Engineer: This site mixes exposed hydrophobic side chains with many lysines and arginines, so a binder has to cover greasy surface while accommodating charge. The target is a sensor of an ECF-type sigma factor from Cytophagales, and the binder is a 78-residue minibinder.

Target sequence: MNLRLLKKFGIFPVLLLLLSLSTASAQRRSEEEMKKIQDAKVAIITNRLNLTSEQSTGFWPIYNEYSQKRREIHRAQRRIINEKKAEGKADEQVLNNLKEVQELKQKELDLEKEYQNRFLKVITAGQVIELYKAEKTFNDMLLQRLKQ

Starting binder: MSDSIESFSESFSSFQVTEFLFLFLVDSTDPDGDEYVEELLNSEQGLKLMRELAENGSPKVQPLAKEYLEEYEEKLEE

A model of the two together, with the target as the first chain:
């Protein structure tokens, strides 16, 4: 396509506008789909645990905080593990990274104990077990989506 | 021309959603187990996805995807 010809007829500003509108619309659709996926997790957990309205009000702030902190710990672990495979790193550096990962695993265990106690103030022990099953169900669903 | 623009926008949006799903999955699972990543890499579509993430993913995803591919390829050589 000849850029000078587009500029001469004033088509270039119109094409840029159309591109911008199309890109914005596609970004909005992506955000809507991401929200639907997050809402699916909420729906799966709410349904599997059989949460009452009162339980939901107390549960979700706790679960969202737990979930975020656990993901941050997992992300930190993966960053260190991936760094250990860099060529040229000394064994001492790799061993220090492995120790740091072990410390993060302890942190994750402590997080689980803390939040399990907080969950038990709002939901039953049986519902906590169902939460772990619901999380596995959701993760299996994500895996199958990514494989197809 | 409009169809080409829409197709490009849809491809970008689809990859963005796929990257989100991938990160959501790996961040939600045990890094040591890697069972979800291993099962993903053992599928044709999952392997293709990991290669796309390694080449075109965000700065925080590219190194992760490259590492998973390297480990997968090492296992194949054994």
């Amino acid at each position: 396509m000849n850029l000078r010809l587009l500029k001469k007829f004033g088509i270039f500003p119109v094409l840029l506008l159309l591109l911008s509108l199309s890109t914005a619309s596609a970004q909005r659709r992506s955000e809507e789909e991401m929200k639907k996926i997050q809402d699916a997790k909420v729906a799966i957990i709410t349904n599997r645990l059989n949460l009452t309205s009162e339980q939901s009000t107390g549960f979700w702030p706790i679960y969202n905080e737990y979930s975020q902190k656990r993901r941050e710990i997992h992300r930190a672990q993966r960053r260190i593990i991936n760094e250990k495979k860099a060529e040229g790193k000394a064994d001492e550096q790799v061993l220090n990274n492995l120790k740091e990962v072990q410390e993060l695993k302890q942190k994750e265990l402590d997080l689980e104990k803390e939040y399990q106690n907080r969950f038990l103030k709002v939901i039953t022990a049986g519902q906590v077990i169902e939460l772990y099953k619901a999380e596995k169900t959701f993760n299996d669903m994500l895996l199958q989506r990514l494989k197809q | 021309m409009s169809d080409s623009i829409e197709s490009f926008s849809e491809s970008f949006s689809s990859f963005q959603v796929t990257e989100f799903l991938f990160l959501f999955l790996v961040d939600s699972t045990d890094p040591d187990g890697d069972e979800y990543v291993e099962e993903l890499l053992n599928s044709e579509q999952g392997l293709k996805l990991m290669r796309e993430l390694a080449e075109n993913g965000s700065p925080k995803v590219q190194p992760l995807a490259k590492e998973y591919l390297e480990e997968y390829e090492e296992k194949l050589e054994e």

Analyst: All the structures and binding effects here are computed estimates that still need experimental confirmation. Each design is made from, and compared with, the best so far, which we call the template.

Engineer: Predict the direction in which L21I shifts affinity for the target.

Analyst: Upward; predicted affinity rises, and this becomes the template. In binder helix 2, isoleucine keeps leucine's contacts with target I37, R145 and L146 and adds L142. Branching nearer the backbone may fit this hydrophobic patch better.

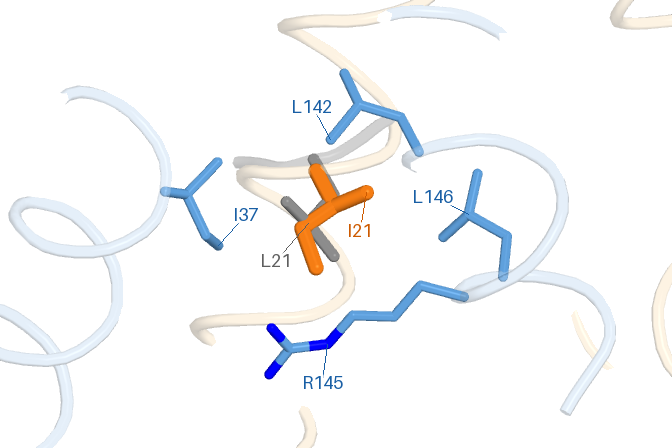
L21I beside target I37, L142, R145 and L146, with the old side chain gray, the new one orange and target residues blue. In every panel, a dashed line is a polar contact in that particular model; the discussion ignores those that don't recur across predictions.

Engineer: Help me understand how V17L, F24Q and T29S affect recognition of the target.

Analyst: Predicted recognition suffers, so the template stays. In helix 2, binder L17 trades target S30 for I37, while binder Q24 still meets target F138 and L142. The binder's loop residue 29 loses its backbone hydrogen bond to target H74. The whole pose also moves, and no single edit can be blamed.

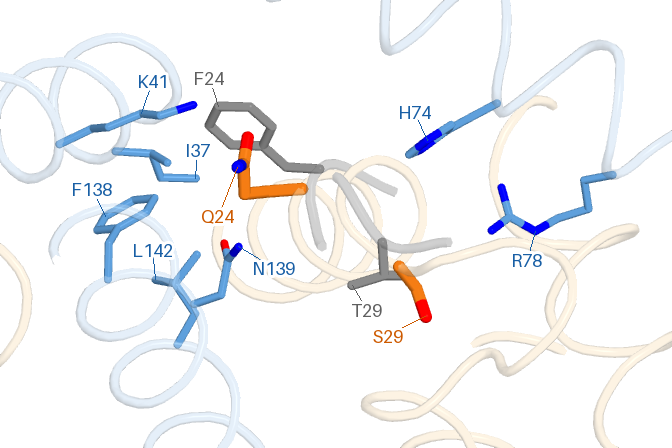
F24Q and T29S with target H74, R78, F138 and L142.

Engineer: Does Y68F favour binding or disfavour it?

Analyst: Neither, the predictions suggest. In this comparison the helix 5 tyrosine only grazes target R78, whereas phenylalanine rests against it. The hydroxyl seems dispensable, but the template keeps it.

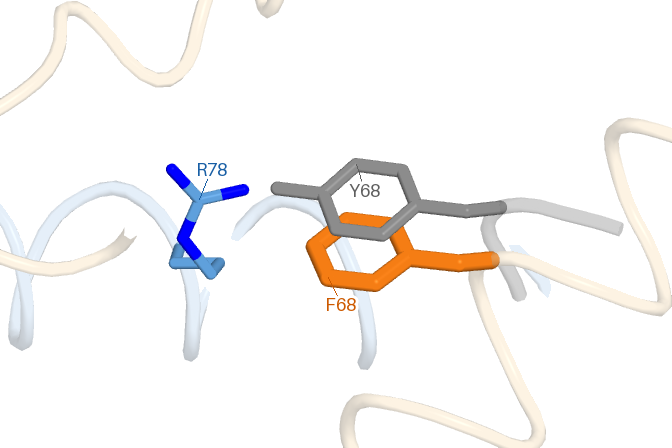
Y68F beside target R78.

Engineer: Tell me whether Q16E, D30P and S43D affect how the binder binds.

Analyst: They seem to: predicted binding improves, and all three join L21I in the template. Binder E16 in helix 2 keeps target S30 and M34 but loses a hydrogen bond to Q27. In the loops, binder P30 settles against target H74, which aspartate only brushed, and binder D43 stays against target K147. Proline may stiffen its loop, and aspartate may suit the lysine, but their contributions cannot be separated.

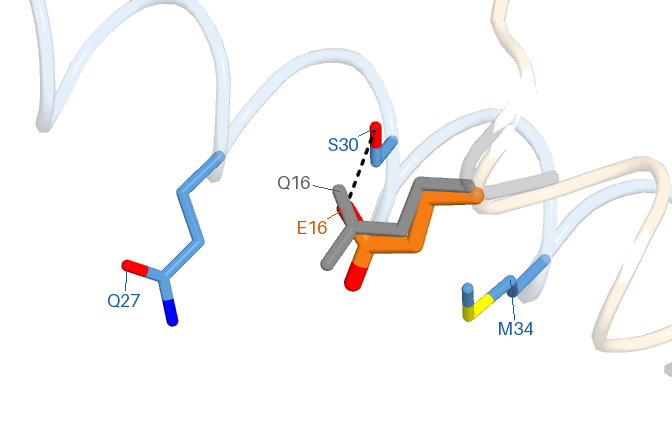
Q16E with target Q27, S30 and M34.

Engineer: Sort T18I into one of three bins: stronger binder, weaker binder, or no change.

Analyst: No change is predicted, so the template stands. Either side chain at this helix 2 position only skims target L146, so the added hydrophobic surface probably goes unused.

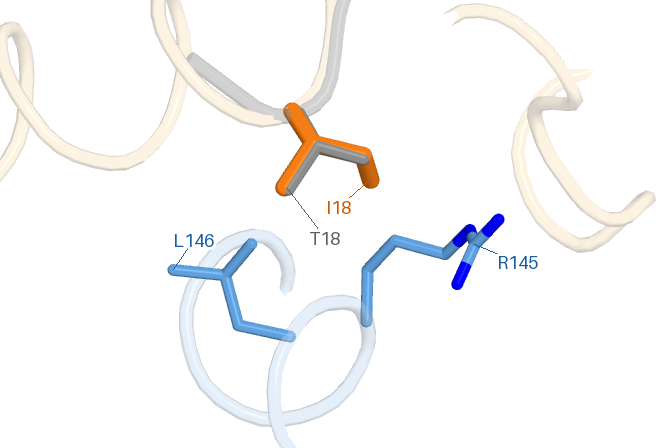
T18I near target R145 and L146.

Engineer: Which way does S28L shift affinity?

Analyst: Downward; predicted affinity drops sharply, and serine stays. At the end of helix 2, serine lightly touches target H74 and N139. Leucine presses against N139 and makes a backbone hydrogen bond to H74, but contacts with target M34, R71 and K136 disappear elsewhere. Its bulk may disturb how the helix sits.

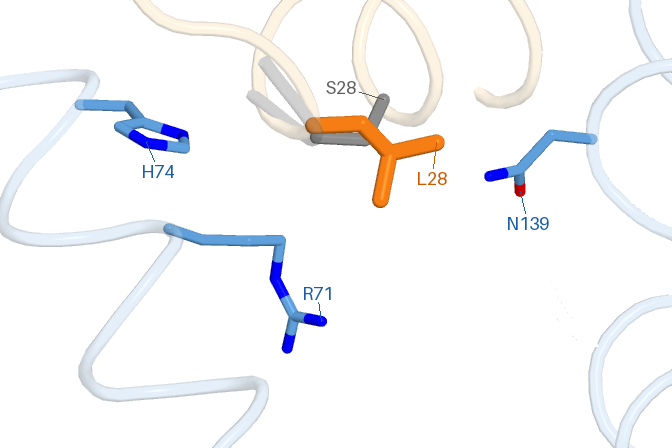
S28L with target R71, H74 and N139.

Engineer: What do S7E, S28L and Y36R together do to recognition?

Analyst: Predicted recognition suffers badly, and none is kept. Binder position 7 in helix 1 has no lasting contact either way, and binder L28 lies against target F138 and N139. In helix 3, binder R36 exchanges a hydrogen bond to target N139 for a salt bridge to D140, but approaches the positive K136. Repulsion may contribute, although S28L alone already causes a large drop.

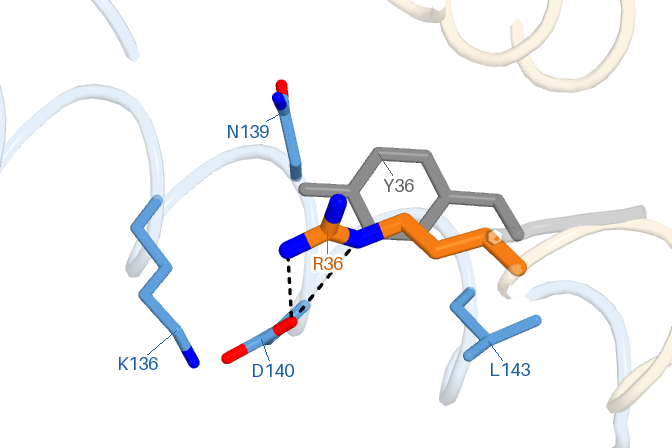
Y36R with target K136, N139, D140 and L143.

Engineer: Do S9M, F24Q and Q45N favour binding or disfavour it?

Analyst: Neither, as modelled, so the template holds. Binder position 9 in helix 1 loses its backbone hydrogen bond to target R145, and binder Q24 largely gives up the ring's contacts with target R71, F138 and L142. Binder N45 in helix 4 gains a hydrogen bond to the backbone of target K147. Gains there and elsewhere may offset the losses.

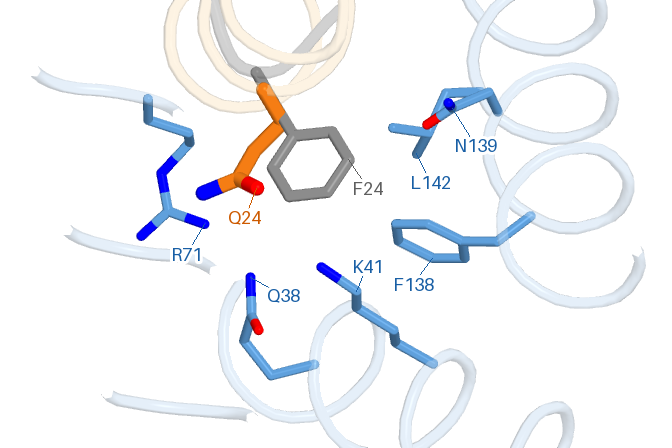
F24Q with target Q38, R71, F138 and L142.

Engineer: Tell me whether S4A affects binding.

Analyst: It doesn't appear to in the predictions, and it is not kept. This helix 1 serine brushes target D39, A40 and A43, while alanine sits against D39, probably too small a contact to matter.

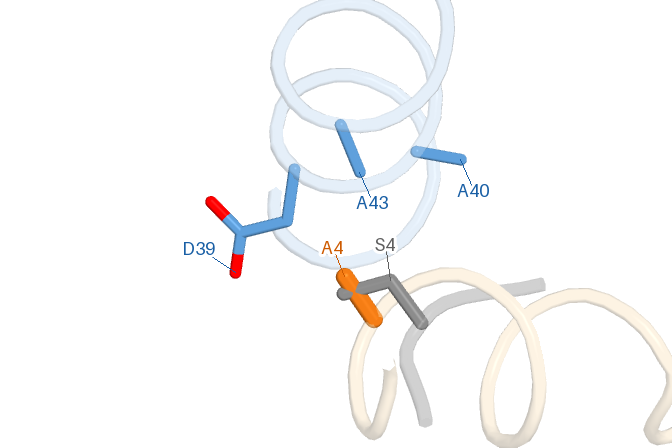
S4A with target D39, A40 and A43.

Engineer: Which bin takes F8V, F12P and F20A: stronger, weaker or no change?

Analyst: No change in predicted binding, and the template stays. Binder V8 in helix 1 loses target I37, A40, M141 and L142. Binder loop residue P12 keeps only target E33, and binder A20 in helix 2 scarcely reaches target M34 and I37. Binder E16 gains a salt bridge to target R29, but the contacts don't explain why losing three rings costs so little.

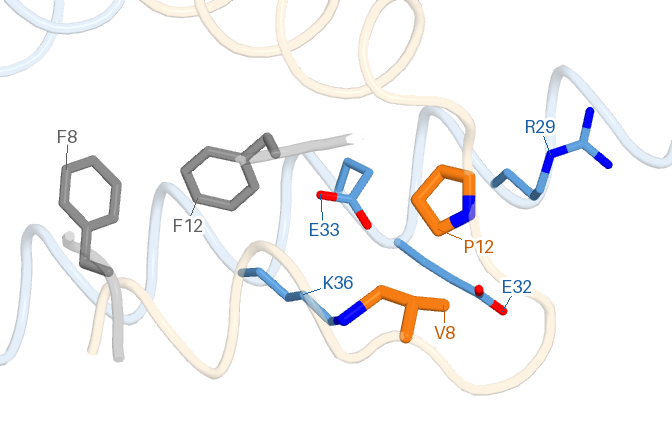
F8V and F12P near target R29, E32, E33 and K36, with the old binder laid onto the new pose.

Engineer: Predict the direction in which E16K shifts affinity.

Analyst: Neither direction; expected affinity is unchanged, so glutamate stays. Lysine loses the hydrogen bond to target S30 but keeps the M34 contact, which suggests that the sign of the charge matters little here.

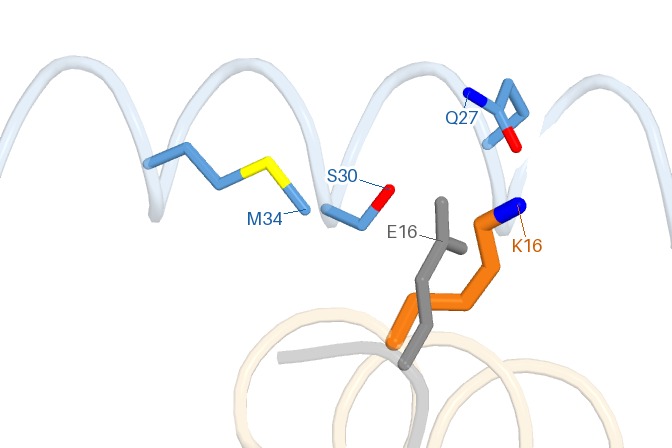
E16K with target Q27, S30 and M34.

Engineer: I wonder how F12W affects recognition.

Analyst: Predicted recognition looks essentially the same, and the edit is dropped. Phenylalanine contacts target E33, I37 and R145, whereas tryptophan meets A26. This binder loop seems to tolerate different placements.

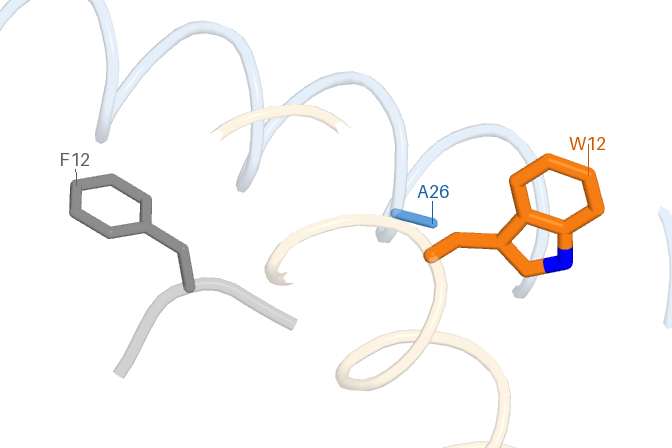
F12W near target A26, with the old binder laid onto the new pose.

Engineer: Does T29I favour binding or disfavour it?

Analyst: Neither, by prediction, so threonine remains. Isoleucine keeps the loop's backbone hydrogen bond to target H74 and loses the one to R78. Target R78 also switches its salt bridge from binder D34 to D27, which may compensate.

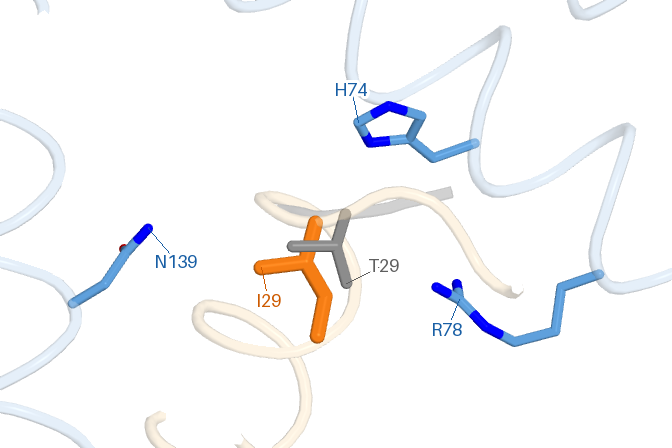
T29I with target H74, R78 and N139.

Engineer: Tell me whether P31Q affects binding.

Analyst: It seems to: predicted binding weakens, and the template keeps proline. This loop residue nestles against target Q77, R78 and I81, while glutamine finds no stable partner. Binder T29 and D34 also lose their bonds to target R78. Proline plausibly supplies both a compact nonpolar surface and the loop's shape.

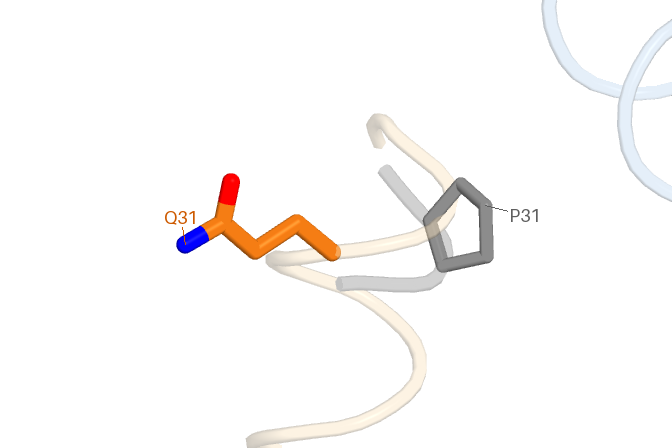
P31Q with the old binder laid onto the new pose and no target residue near enough to draw.

Engineer: Sort S4M: stronger binder, weaker binder or no change.

Analyst: No change is computed, and serine stays. Methionine loses even the glancing contacts with target D39, A40 and A43. As with alanine, the result suggests a peripheral position.

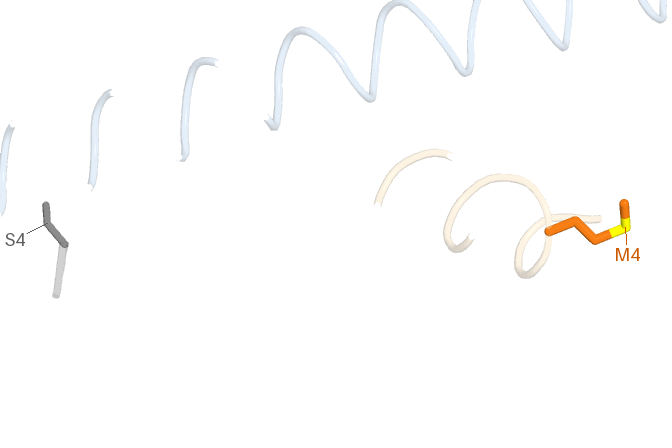
S4M with the old binder laid onto the new pose and no target residue within drawing range.

Engineer: In which direction does D27N move affinity?

Analyst: Downward; predicted affinity falls steeply, so aspartate stays. In helix 2, it lies against target R71 and R75 and forms a salt bridge with R75. Asparagine retains only the backbone hydrogen bond to target H74. The two side chains are nearly the same size, so the lost charge is the likely cause.

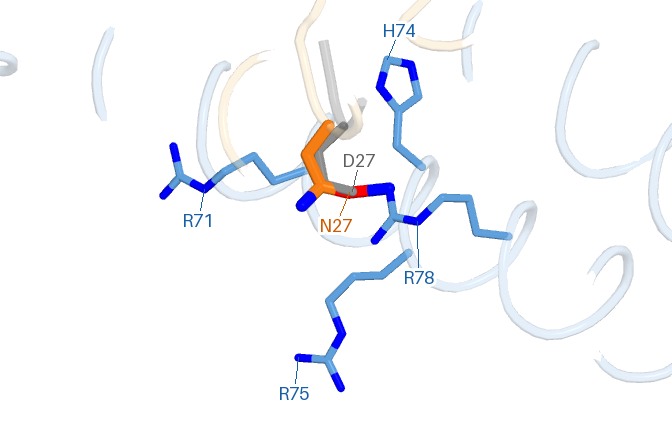
D27N with target R71, H74, R75 and R78.

Engineer: Help me understand the effect of F12Y, Y36W and Q45D on recognition.

Analyst: Modelled recognition is about the same, and the template is unchanged. Binder Y12 moves to target A26, as tryptophan does there. Binder W36 keeps target L143 but loses the hydrogen bond to N139, and binder D45 loosens its contact with target K147. Together these losses seem tolerable.

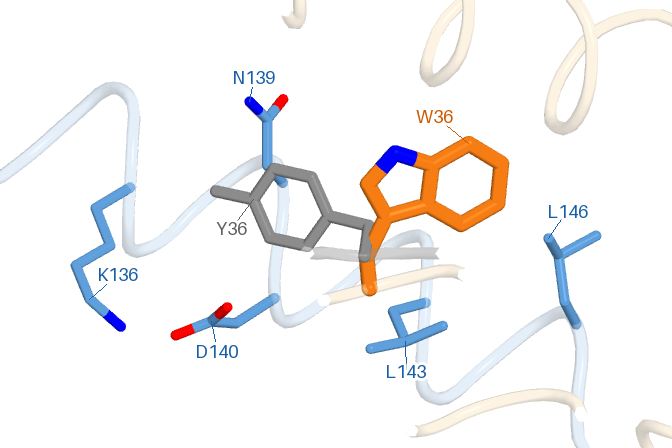
Y36W with target K136, N139, D140, L143 and L146.

Engineer: Is binding favoured or disfavoured by E67R?

Analyst: Neither, in the predictions, so it is not carried forward. In helix 5, arginine leans on target N82, which glutamate hardly reaches. That neutral partner probably has little preference for either charge.

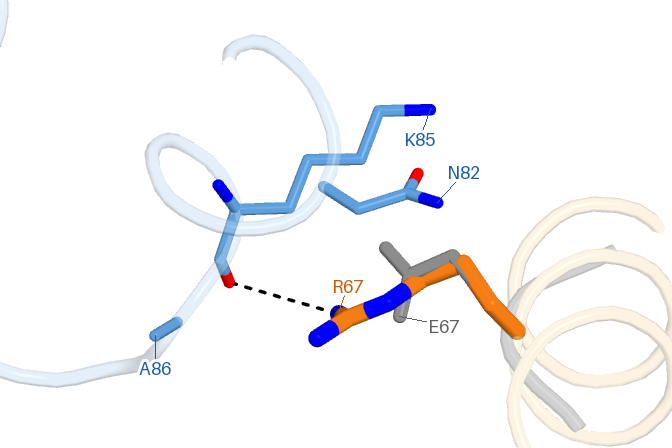
E67R with target N82, K85 and A86.

Engineer: Tell me whether E10P, F20L and P31S affect binding.

Analyst: They seem to: predicted binding weakens, and none is kept. Binder loop position 10 loses its salt bridge to target K36 and its backbone hydrogen bond to R145. Binder L20 trades target I37 for E33, and binder S31 only grazes target Q77, R78 and I81. The drop echoes P31Q, though the other edits may share responsibility.

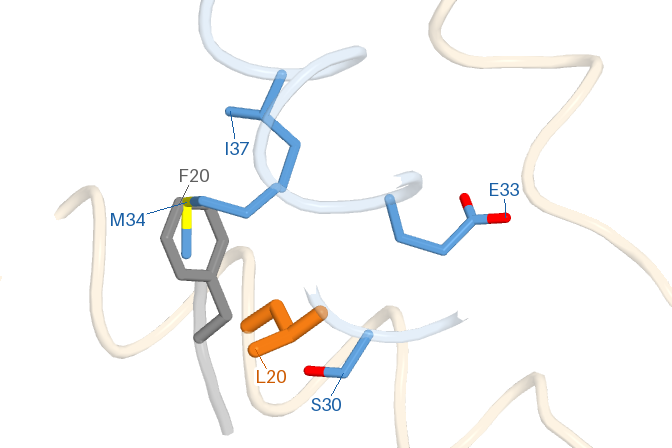
F20L with target S30, E33, M34 and I37.

Engineer: Which design is best overall?

Analyst: The template carrying Q16E, L21I, D30P and S43D. It is predicted to bind better than the starting binder, and its interface is modelled with confidence.

Final binder: MSDSIESFSESFSSFEVTEFIFLFLVDSTPPDGDEYVEELLNDEQGLKLMRELAENGSPKVQPLAKEYLEEYEEKLEE

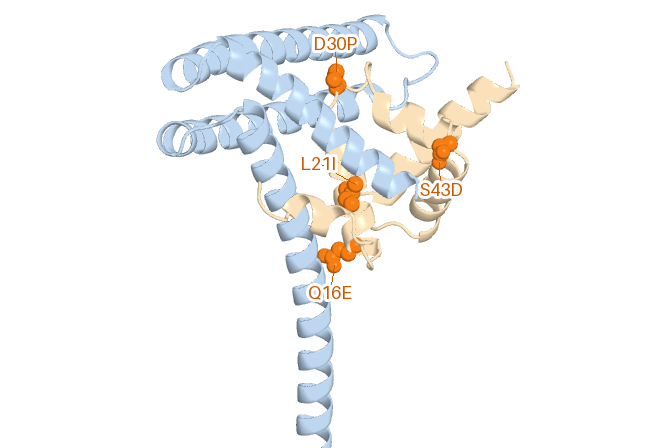
The final complex, with the target pale blue, the binder pale orange and side chains that differ from the start as orange spheres.

Engineer: What does this target want from a binder?

Analyst: The predictions favour a hydrophobic face on helix 2, followed by an acidic, proline-containing loop. Binder V17, F20, I21, F24 and L25 cover the target surface around M34, I37, F138, L142, L143 and L146, with binder Y36 and L40 extending that cover. Isoleucine at binder position 21 is the only gain traced to a single edit, while E16, P30 and D43 are supported as a group.

Facing the target's stretch from R71 to I81, the predictions favour a negative charge at binder position 27, a small side chain such as serine at 28, and proline at 31. They argue most strongly against neutralising D27 or putting leucine at 28, and also against replacing P31. Binder positions 4, 12, 16, 18, 67 and 68 tolerate the single edits tried, without a predicted gain.